# Designing a nanobody against luciferase-like monooxygenase

Target, luciferase-like monooxygenase from an unclassified Curtobacterium: MTDTSTRVASPIRVPDPDLATAVHEPGGIAGIADRIRRTDADTVVLGADRFVQEHADGPRVDPTSAALALGRALPAHRFLIAVAPTRDHPYNVARRVLSLDHVLGGRVGLLVGAHDPGAHDPAADDERSHDPAEFARVVRGLWATWPFDSIVGDRSTGVFADTDRVRPLDHDGGPGGYRVRGPLTTPSRPGGSPVLAVWDDVDLPDADLRLSAATPVLPADAAQPGPATTA

Starting nanobody, numbered sequentially rather than by an antibody scheme: QLQLVESGGGLVQAGGSMRLSCAASGTSDVLIMGWHRQAPGKQRELVARILGEYIKYDDSVKGRFTISRDNTKNTVYLQMNSLKVEDTAVYYCAAEALESETYEDDMDYWGQGTQVTVSS

Computed backbone of the complex, before any changes:
Amino acid sequence: MTDTSTRVASPIRVPDPDLATAVHEPGGIAGIADRIRRTDADTVVLGADRFVQEHADGPRVDPTSAALALGRALPAHRFLIAVAPTRDHPYNVARRVLSLDHVLGGRVGLLVGAHDPGAHDPAADDERSHDPAEFARVVRGLWATWPFDSIVGDRSTGVFADTDRVRPLDHDGGPGGYRVRGPLTTPSRPGGSPVLAVWDDVDLPDADLRLSAATPVLPADAAQPGPATTA
Amino acid sequence: QLQLVESGGGLVQAGGSMRLSCAASGTSDVLIMGWHRQAPGKQRELVARILGEYIKYDDSVKGRFTISRDNTKNTVYLQMNSLKVEDTAVYYCAAEALESETYEDDMDYWGQGTQVTVSS
């Protein structure tokens, strides 16, 4: 029986300006990690400012790079990497998130949102699908092209992989949709595929988690107290 | 950007052992590291690669070669035991960076290569 009480996510969003400071300043990762440890959050959401219109002109940081650094500093936390399907092909996203999940021991997932207002690129908009639910389904399908349970260690026969279960994802979304074959070249981890979360503007009922702008934001550091005058 | 520097190649008798090392330095985060080899007149082929705890070997080297990685030094090693004349090749360190946009299983960065020669 799966212990469902351990699956409750307590997510916290890290603002992109804070991520920019963390990755560019000496000691920045340690500082953000300390701030996160002072919360009750168990799941760190990186890059979700890209889904919020008020932050369209703000800095952008690649959340996968930040997740790698923070994941090493915060070994008990999980991470969600925010992506909107405006620039990234789902094959590349699936591969990158799965690789990061391997490196961080099963603690990385994907957060798909519908829009990234700050990623205005007319050429990219003209050339790519914008359907976030299809994007998420393709990514999840790619993670399934080489499931871990297709690796069989059978000493009596010498068979160590069931190659009949490693198959391409032949996805064809039609006009305006994605066309993706797979397979990925790396299997999912023994604990299963990465978590697939969606922002509240994405219609994917079987997503693992649903997040929104109501998701708490990492508090700023408290100001240092002034000199003790009441001592 | 990433630079890969191999060391450890040379001449060894068949049945012998050799260890290759490759250190990655630069500003890129490295997810996958591994080894490929190219024998004279042949195409470059995968030998081994490592991603977290996941390791893949070419069938021709399973049981004889072991890949390992020291993440604190960003260094990958290839321990080659029970060497055969057929293992003679230039061995290349390869890495995939976090920012990679390759569509297939291509590596982003390659070392200069180190010669391994196995004599009978």
């Amino acid at each position: 029986m799966t212990d469902t009480s351990t699956r409750v996510a307590s997510p916290i969003r890290v603002p992109d300006p804070d991520l920019a400071t963390a990755v560019h300043e000496p000691g920045g990762i340690a500082g953000i990690a300390d701030r996160i440890r002072r919360t009750d959050a168990d799941t760190v959401v990186l890059g979700a400012d890209r889904f919020v219109q008020e932050h369209a002109d703000g800095p952008r940081v690649d959340p996968t790079s930040a997740a790698l650094a923070l994941g090493r500093a915060l070994p008990a936390h999980r991470f969600l990497i925010a992506v909107a399907p405006t620039r990234d092909h789902p094959y590349n996203v699936a591969r990158r998130v799965l690789s990061l999940d391997h490196v961080l021991g099963g603690r990385v997932g994907l957060l798909v949102g519908a829009h990234d207002p700050g990623a205005h690129d007319p050429a990219a908009d003209d050339e790519r699908s914008h359907d976030p639910a299809e994007f998420a389904r393709v990514v999840r399908g790619l993670w399934a092209t080489w499931p871990f349970d297709s690796i069989v260690g059978d000493r009596s026969t010498g068979v160590f992989a069931d190659t009949d279960r490693v198959r391409p994802l032949d996805h064809d979304g039609g006009p305006g949709g994605y066309r993706v074959r797979g397979p990925l070249t790396t299997p999912s981890r023994p604990g299963g595929s990465p978590v697939l979360a969606v922002w509240d503007d994405v219609d994917l009922p079987d997503a693992d988690l649903r997040l929104s702008a109501a998701t708490p934001v990492l508090p700023a550091d408290a100001a240092q107290p002034g000199p003790a005058t009441t001592a | 950007q990433l630079q890969l520097v191999e060391s450890g190649g040379g001449l060894v008798q068949a049945g012998g052992s050799m260890r290759l090392s490759c250190a990655a330095s630069g500003t890129s985060d490295v997810l996958i590291m591994g080894w490929h080899r190219q024998a004279p007149g042949k195409q470059r082929e995968l030998v081994a690669r490592i991603l977290g705890e996941y390791i893949k070997y070419d069938d021709s080297v399973k049981g004889r070669f072991t890949i390992s990685r020291d993440n604190t030094k960003n260094t990958v090693y290839l321990q080659m035991n029970s060497l055969k004349v057929e293992d003679t090749a230039v061995y290349y360190c390869a890495a995939e960076a976090l920012e990679s946009e390759t569509y297939e299983d291509d590596m982003d960065y390659w070392g200069q290569g180190t010669q391994v020669t196995v004599s009978s």

All structures and outcomes here are computed predictions, untested by experiment.

## Contacts across the three binding loops

Q: Suppose someone swaps in Tyr54Leu + Glu101Arg + Asp106Ser. Is that an upgrade for predicted binding?

A: No, a downgrade. In CDR2, the binder's Tyr54 rests against target His102, Thr186 and Pro187, while the other two residues make little contact. The candidate has no reliable pose, so its new contacts are unknown.

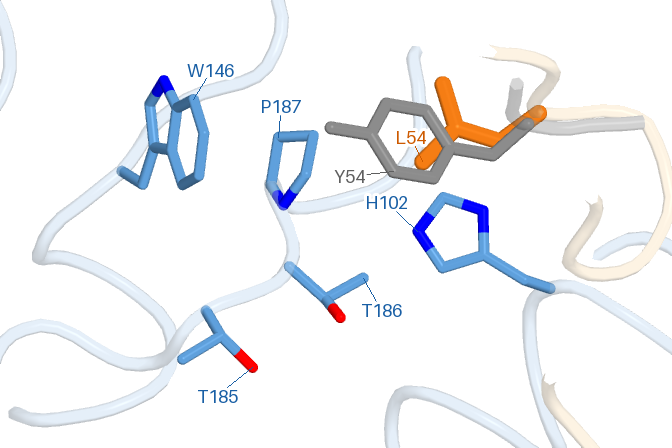
Tyr54Leu, with the old side chain gray and the new one orange, and target residues including His102, Thr186 and Pro187 in blue. Dashes in these pictures mark polar contacts in a single prediction; the discussion ignores those that don't recur across predictions.

Q: Does predicted binding get worse or better with Asp29Ile + Arg49Leu + Glu99Trp?

A: Worse, most likely. Binder Asp29 hydrogen-bonds to target Ser65, and binder Arg49 to the backbone of target Thr185. Hydrocarbon side chains cannot make those bonds, which may explain why no convincing pose emerges.

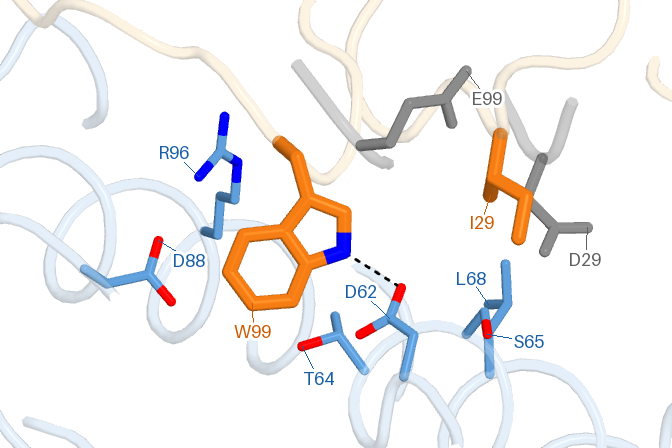
Glu99Trp and Asp29Ile, with target Ser65, Leu68 and Arg96.

Q: Is Ser100Gly + Glu101Arg likely to gain or lose affinity?

A: It is predicted to lose affinity. In CDR3, Ser100 hydrogen-bonds through its backbone to target Arg95 and Arg96, which binder Glu101 only grazes. Glycine could keep such bonds, so the contacts do not explain the candidate's uncertain placement.

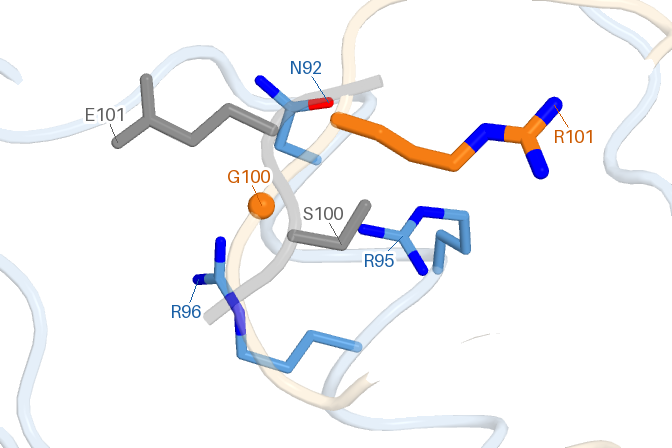
Ser100Gly and Glu101Arg, with target Asn92, Arg95 and Arg96.

Q: With Asp29Leu + Leu51Ser + Tyr54Leu, is modelled binding tightened or loosened?

A: Greatly loosened, by the look of it, with no dependable pose. Binder Leu51 lies against target Ser99 and His102, and serine offers far less nonpolar surface. Losing the binder's Asp29 hydrogen bond and Tyr54 ring may add to the cost.

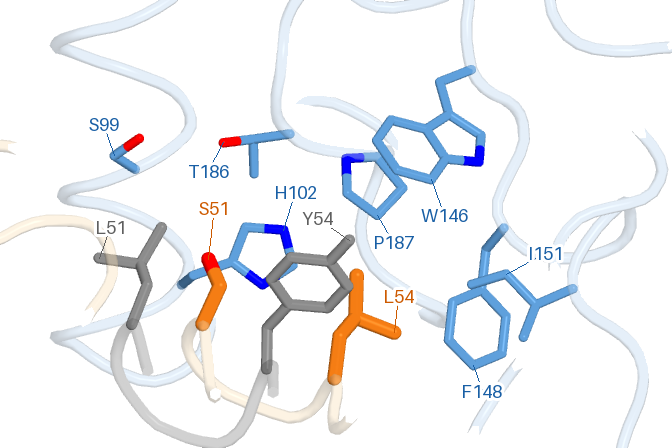
Tyr54Leu and Leu51Ser, with target Ser99, His102 and Pro187.

Q: Would Tyr54Leu + Ser100Gly bind less well than the incumbent, the best design so far?

A: Yes, less well, in the prediction. The pair removes the ring beside target His102 and probably makes the loop at target Arg95 and Arg96 more flexible. No clear pose results, and the two effects cannot be separated.

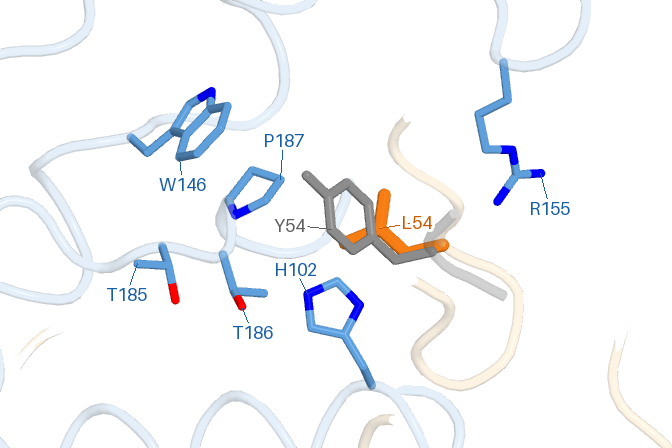
Tyr54Leu, with target His102, Trp146, Thr186 and Pro187.

Q: Suppose the mutations are Tyr54Asn + Glu101His + Asp105Tyr. Is that an upgrade for predicted binding?

A: No, a large downgrade, and the pose is unresolved. Small, polar asparagine may replace the binder's Tyr54 packing poorly, while tyrosine adds bulk where binder Asp105 meets target Thr185.

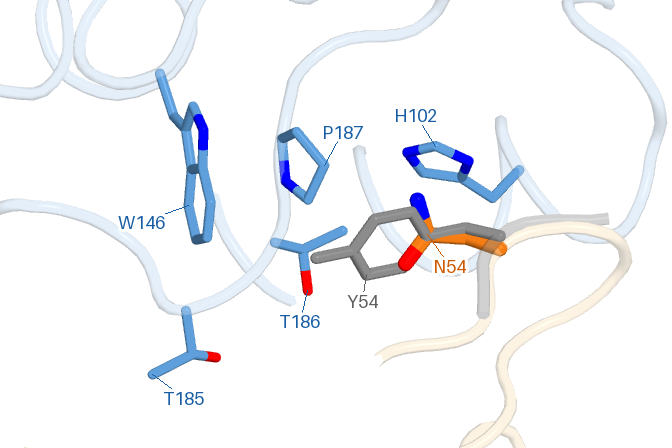
Tyr54Asn, with target His102, Thr186 and Pro187.

Q: Can you tell whether Gly52Tyr + Glu101Gln + Thr102Glu makes computed binding worse or better?

A: Much worse, most likely. Binder Gly52 skims target His102 and Val103, perhaps leaving no room for a ring, and binder Thr102 makes a backbone hydrogen bond to target Arg95. Without a trustworthy pose, the cause stays open.

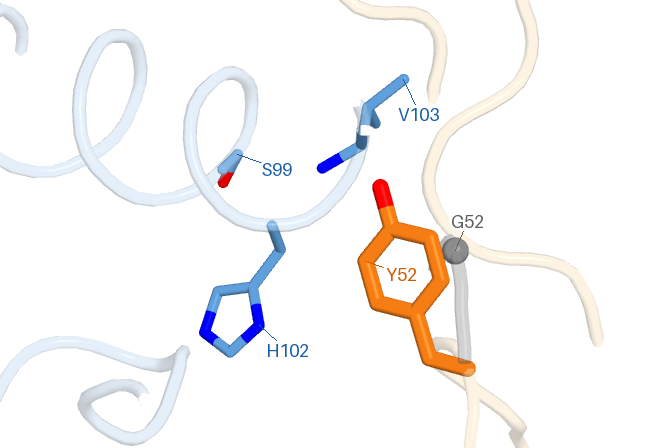
Gly52Tyr, with target Ser99, His102 and Val103.

## CDR3, CDR1 and the target helix around Arg95

Q: Is Tyr103Val + Asp105Asn expected to gain or lose affinity?

A: Likely neither; predicted affinity holds. Binder Tyr103 packs against and hydrogen-bonds to target Tyr91, and binder Asp105 touches target Thr185. Neither replacement keeps a steady contact. As the pose shifts, binder Thr102 loses its bond to target Arg95, while binder Leu51 reaches target Thr186, possibly compensating. The starting design remains the incumbent.

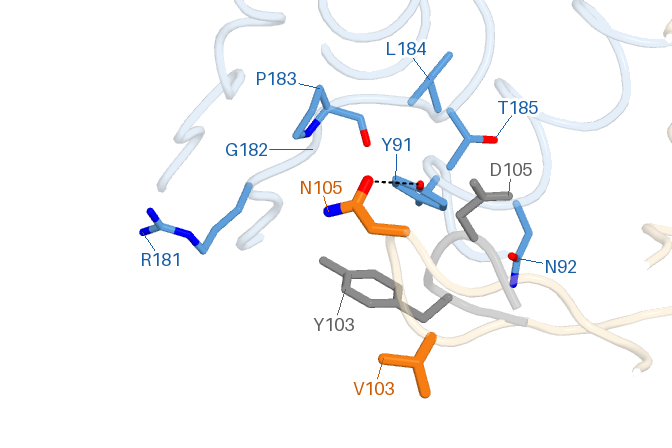
Tyr103Val and Asp105Asn, with target Tyr91 and Thr185.

Q: With Glu96Gln + Ser100Trp, is modelled binding tightened or loosened?

A: Loosened, it seems, with no credible pose. Binder Glu96 forms a salt bridge with target Arg95, which neutral glutamine cannot do. Tryptophan may also crowd the backbone bonds to target Arg95 and Arg96.

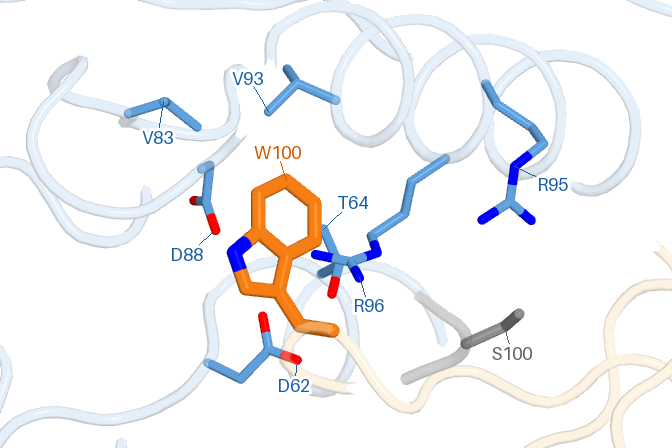
Ser100Trp laid onto the earlier design's pose, with target Asp88, Arg95 and Arg96.

Q: Would Ile32Gln + Ser100Gly bind less well than the incumbent?

A: No, it is predicted to bind better. The new Gln32 brushes target Thr186, and Gly100 keeps the backbone bond to target Arg96 but not Arg95. Elsewhere, binder Leu31 gains packing against target Val103, and binder Glu96 and Asp106 gain hydrogen bonds to target Ser99 and Thr185, respectively. The benefit may come indirectly, from the loops settling differently. Both mutations carry forward.

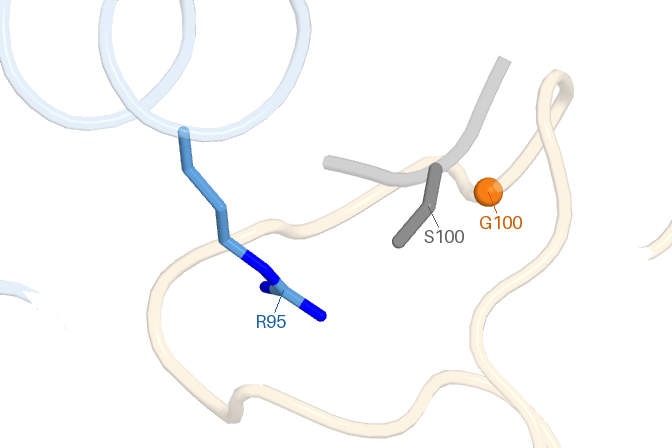
Ser100Gly, with target Arg95.

Q: Suppose someone adds Val30Thr + Gln32Leu + Glu99Asp. Is that an upgrade for predicted binding?

A: No, more of a wash. The old residues touch the target lightly at most, and the new ones make no lasting contact. The pose shifts, losing binder Leu31's packing and the hydrogen bonds from binder Leu98 and Asp106. The contacts do not explain why this costs so little. The incumbent stays.

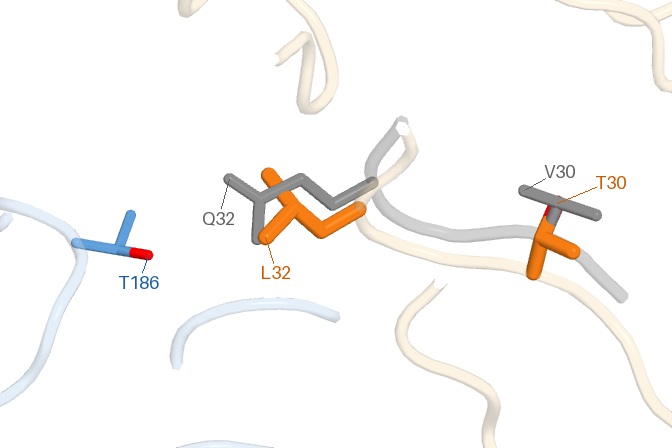
Gln32Leu and Val30Thr, with target Thr186.

## CDR2 and CDR3 against the target's helices and loops

Q: Does predicted binding get worse or better with Tyr54Leu + Glu101Arg?

A: Much worse, most likely. The binder gives up its ring against target His102, Thr186 and Pro187, and reverses the charge of its Glu101, which has no steady contact. The candidate cannot be placed reliably.

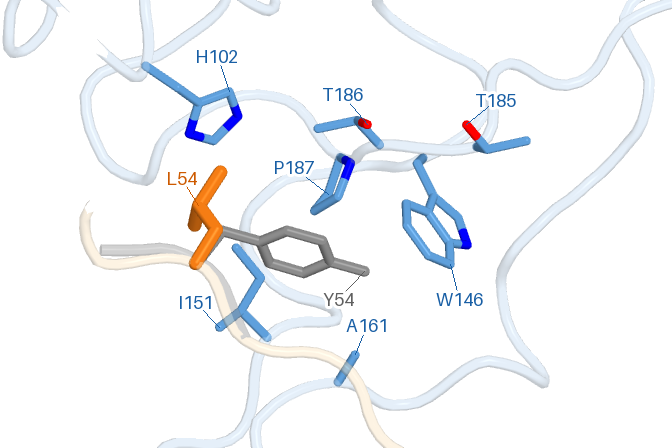
Tyr54Leu laid onto the earlier design's pose, with target His102, Thr186 and Pro187.

Q: Is Tyr54Leu + Lys56Asp + Glu101Arg likely to gain or lose affinity?

A: It is predicted to gain affinity. Binder Leu54 retains the packing against target His102 and Pro187, though not Thr186, and binder Arg101 forms a salt bridge with target Asp88. Only Lys56Asp separates this candidate from the previous one, so it makes the difference in this combination. Yet both lysine and aspartate merely graze target Trp146. One possibility is that the acid offsets the positive charge added by Glu101Arg. All three mutations carry forward.

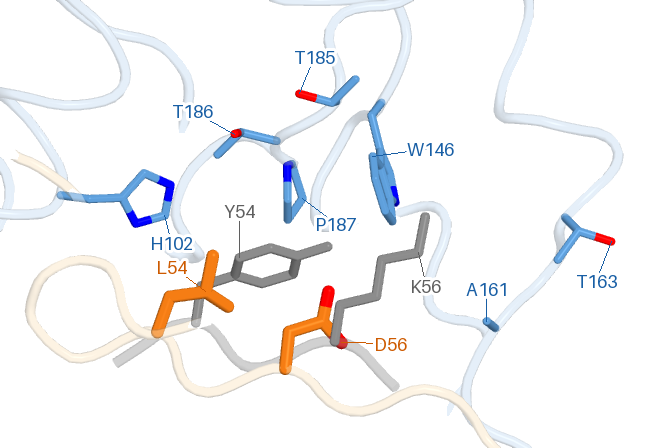
Tyr54Leu and Lys56Asp, with target His102, Trp146 and Pro187.

Q: With Leu98Glu + Arg101His + Asp108Gly, is modelled binding tightened or loosened?

A: Greatly loosened, by the look of it, with no settled pose. Binder Leu98 nestles among target Thr64, Ser65, Arg96 and Leu100, where burying a charge is probably costly. The other mutations remove the side chains that form salt bridges, from binder Arg101 to target Asp88 and binder Asp108 to target Arg95. Any of these could contribute.

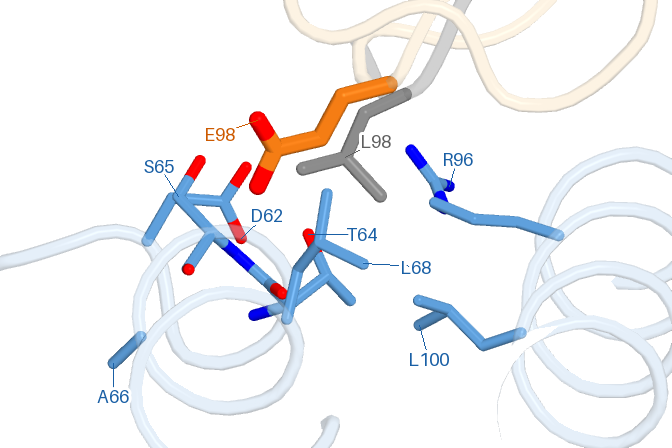
Leu98Glu laid onto the earlier design's pose, with target Thr64, Ser65, Arg96 and Leu100.

Q: Would Thr102Ser + Asp106Ser + Met107Phe bind less well than the incumbent?

A: No, it is expected to bind better. Binder Ser102 makes a backbone hydrogen bond to target Arg95, which the threonine only brushes in the incumbent. Binder position 106 trades its backbone bond to that arginine for hydrogen bonds to target Thr185 and Thr186, suggesting that a small hydroxyl suits this loop. Binder Phe107 lightly touches target Arg95, where methionine has no steady contact. The three mutations are kept together.

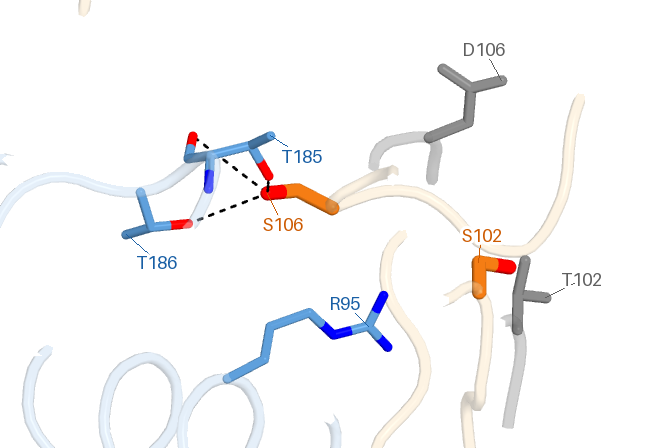
Asp106Ser and Thr102Ser, with the old binder laid onto the new pose beside target Arg95, Thr185 and Thr186.

## The whole interface

The best design carries Ile32Gln + Tyr54Leu + Lys56Asp + Ser100Gly + Glu101Arg + Thr102Ser + Asp106Ser + Met107Phe. It is predicted to bind far better than the start, with a confidently modelled interface.

Final sequence: QLQLVESGGGLVQAGGSMRLSCAASGTSDVLQMGWHRQAPGKQRELVARILGELIDYDDSVKGRFTISRDNTKNTVYLQMNSLKVEDTAVYYCAAEALEGRSYEDSFDYWGQGTQVTVSS

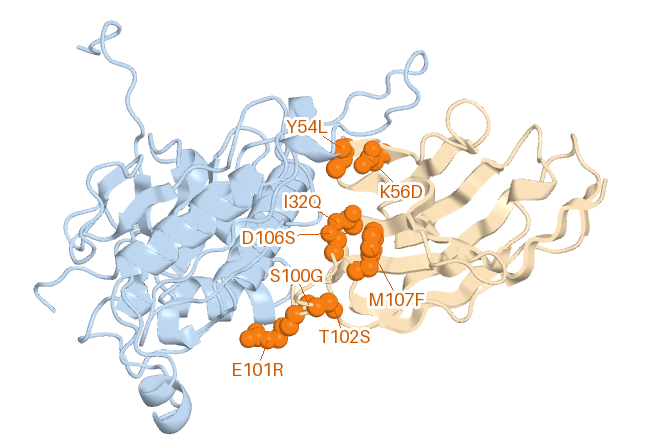
The final complex, with the target pale blue, the binder pale orange and side chains that differ from the start as orange spheres.

The predictions favor a CDR3 that surrounds target Arg95, with acids at binder positions 96 and 108 and backbone hydrogen bonds from 100, 102 and 105. They also favor leucine at binder position 98 against the target helices, serine at 106 for target Thr185 and Thr186, and arginine at 101 for target Asp88, despite the like charge of nearby target Arg96.

Outside CDR3, the favored binder places leucines 31, 51 and 54 over target Ser99, His102, Val103 and Pro187. Its Arg49 bonds to the backbone of target Thr185, its Asp29 meets target Leu68, and its Asp56 and framework Lys62 lie against target Phe160.

Context matters: Tyr54Leu + Glu101Arg improves the prediction only alongside Lys56Asp, and Ser100Gly only alongside Ile32Gln. The predictions disfavor combinations that make binder Leu51 or Leu98 polar, remove the acids facing target Arg95, or put large rings at binder positions 52 or 100, though none of these mutations is tested alone.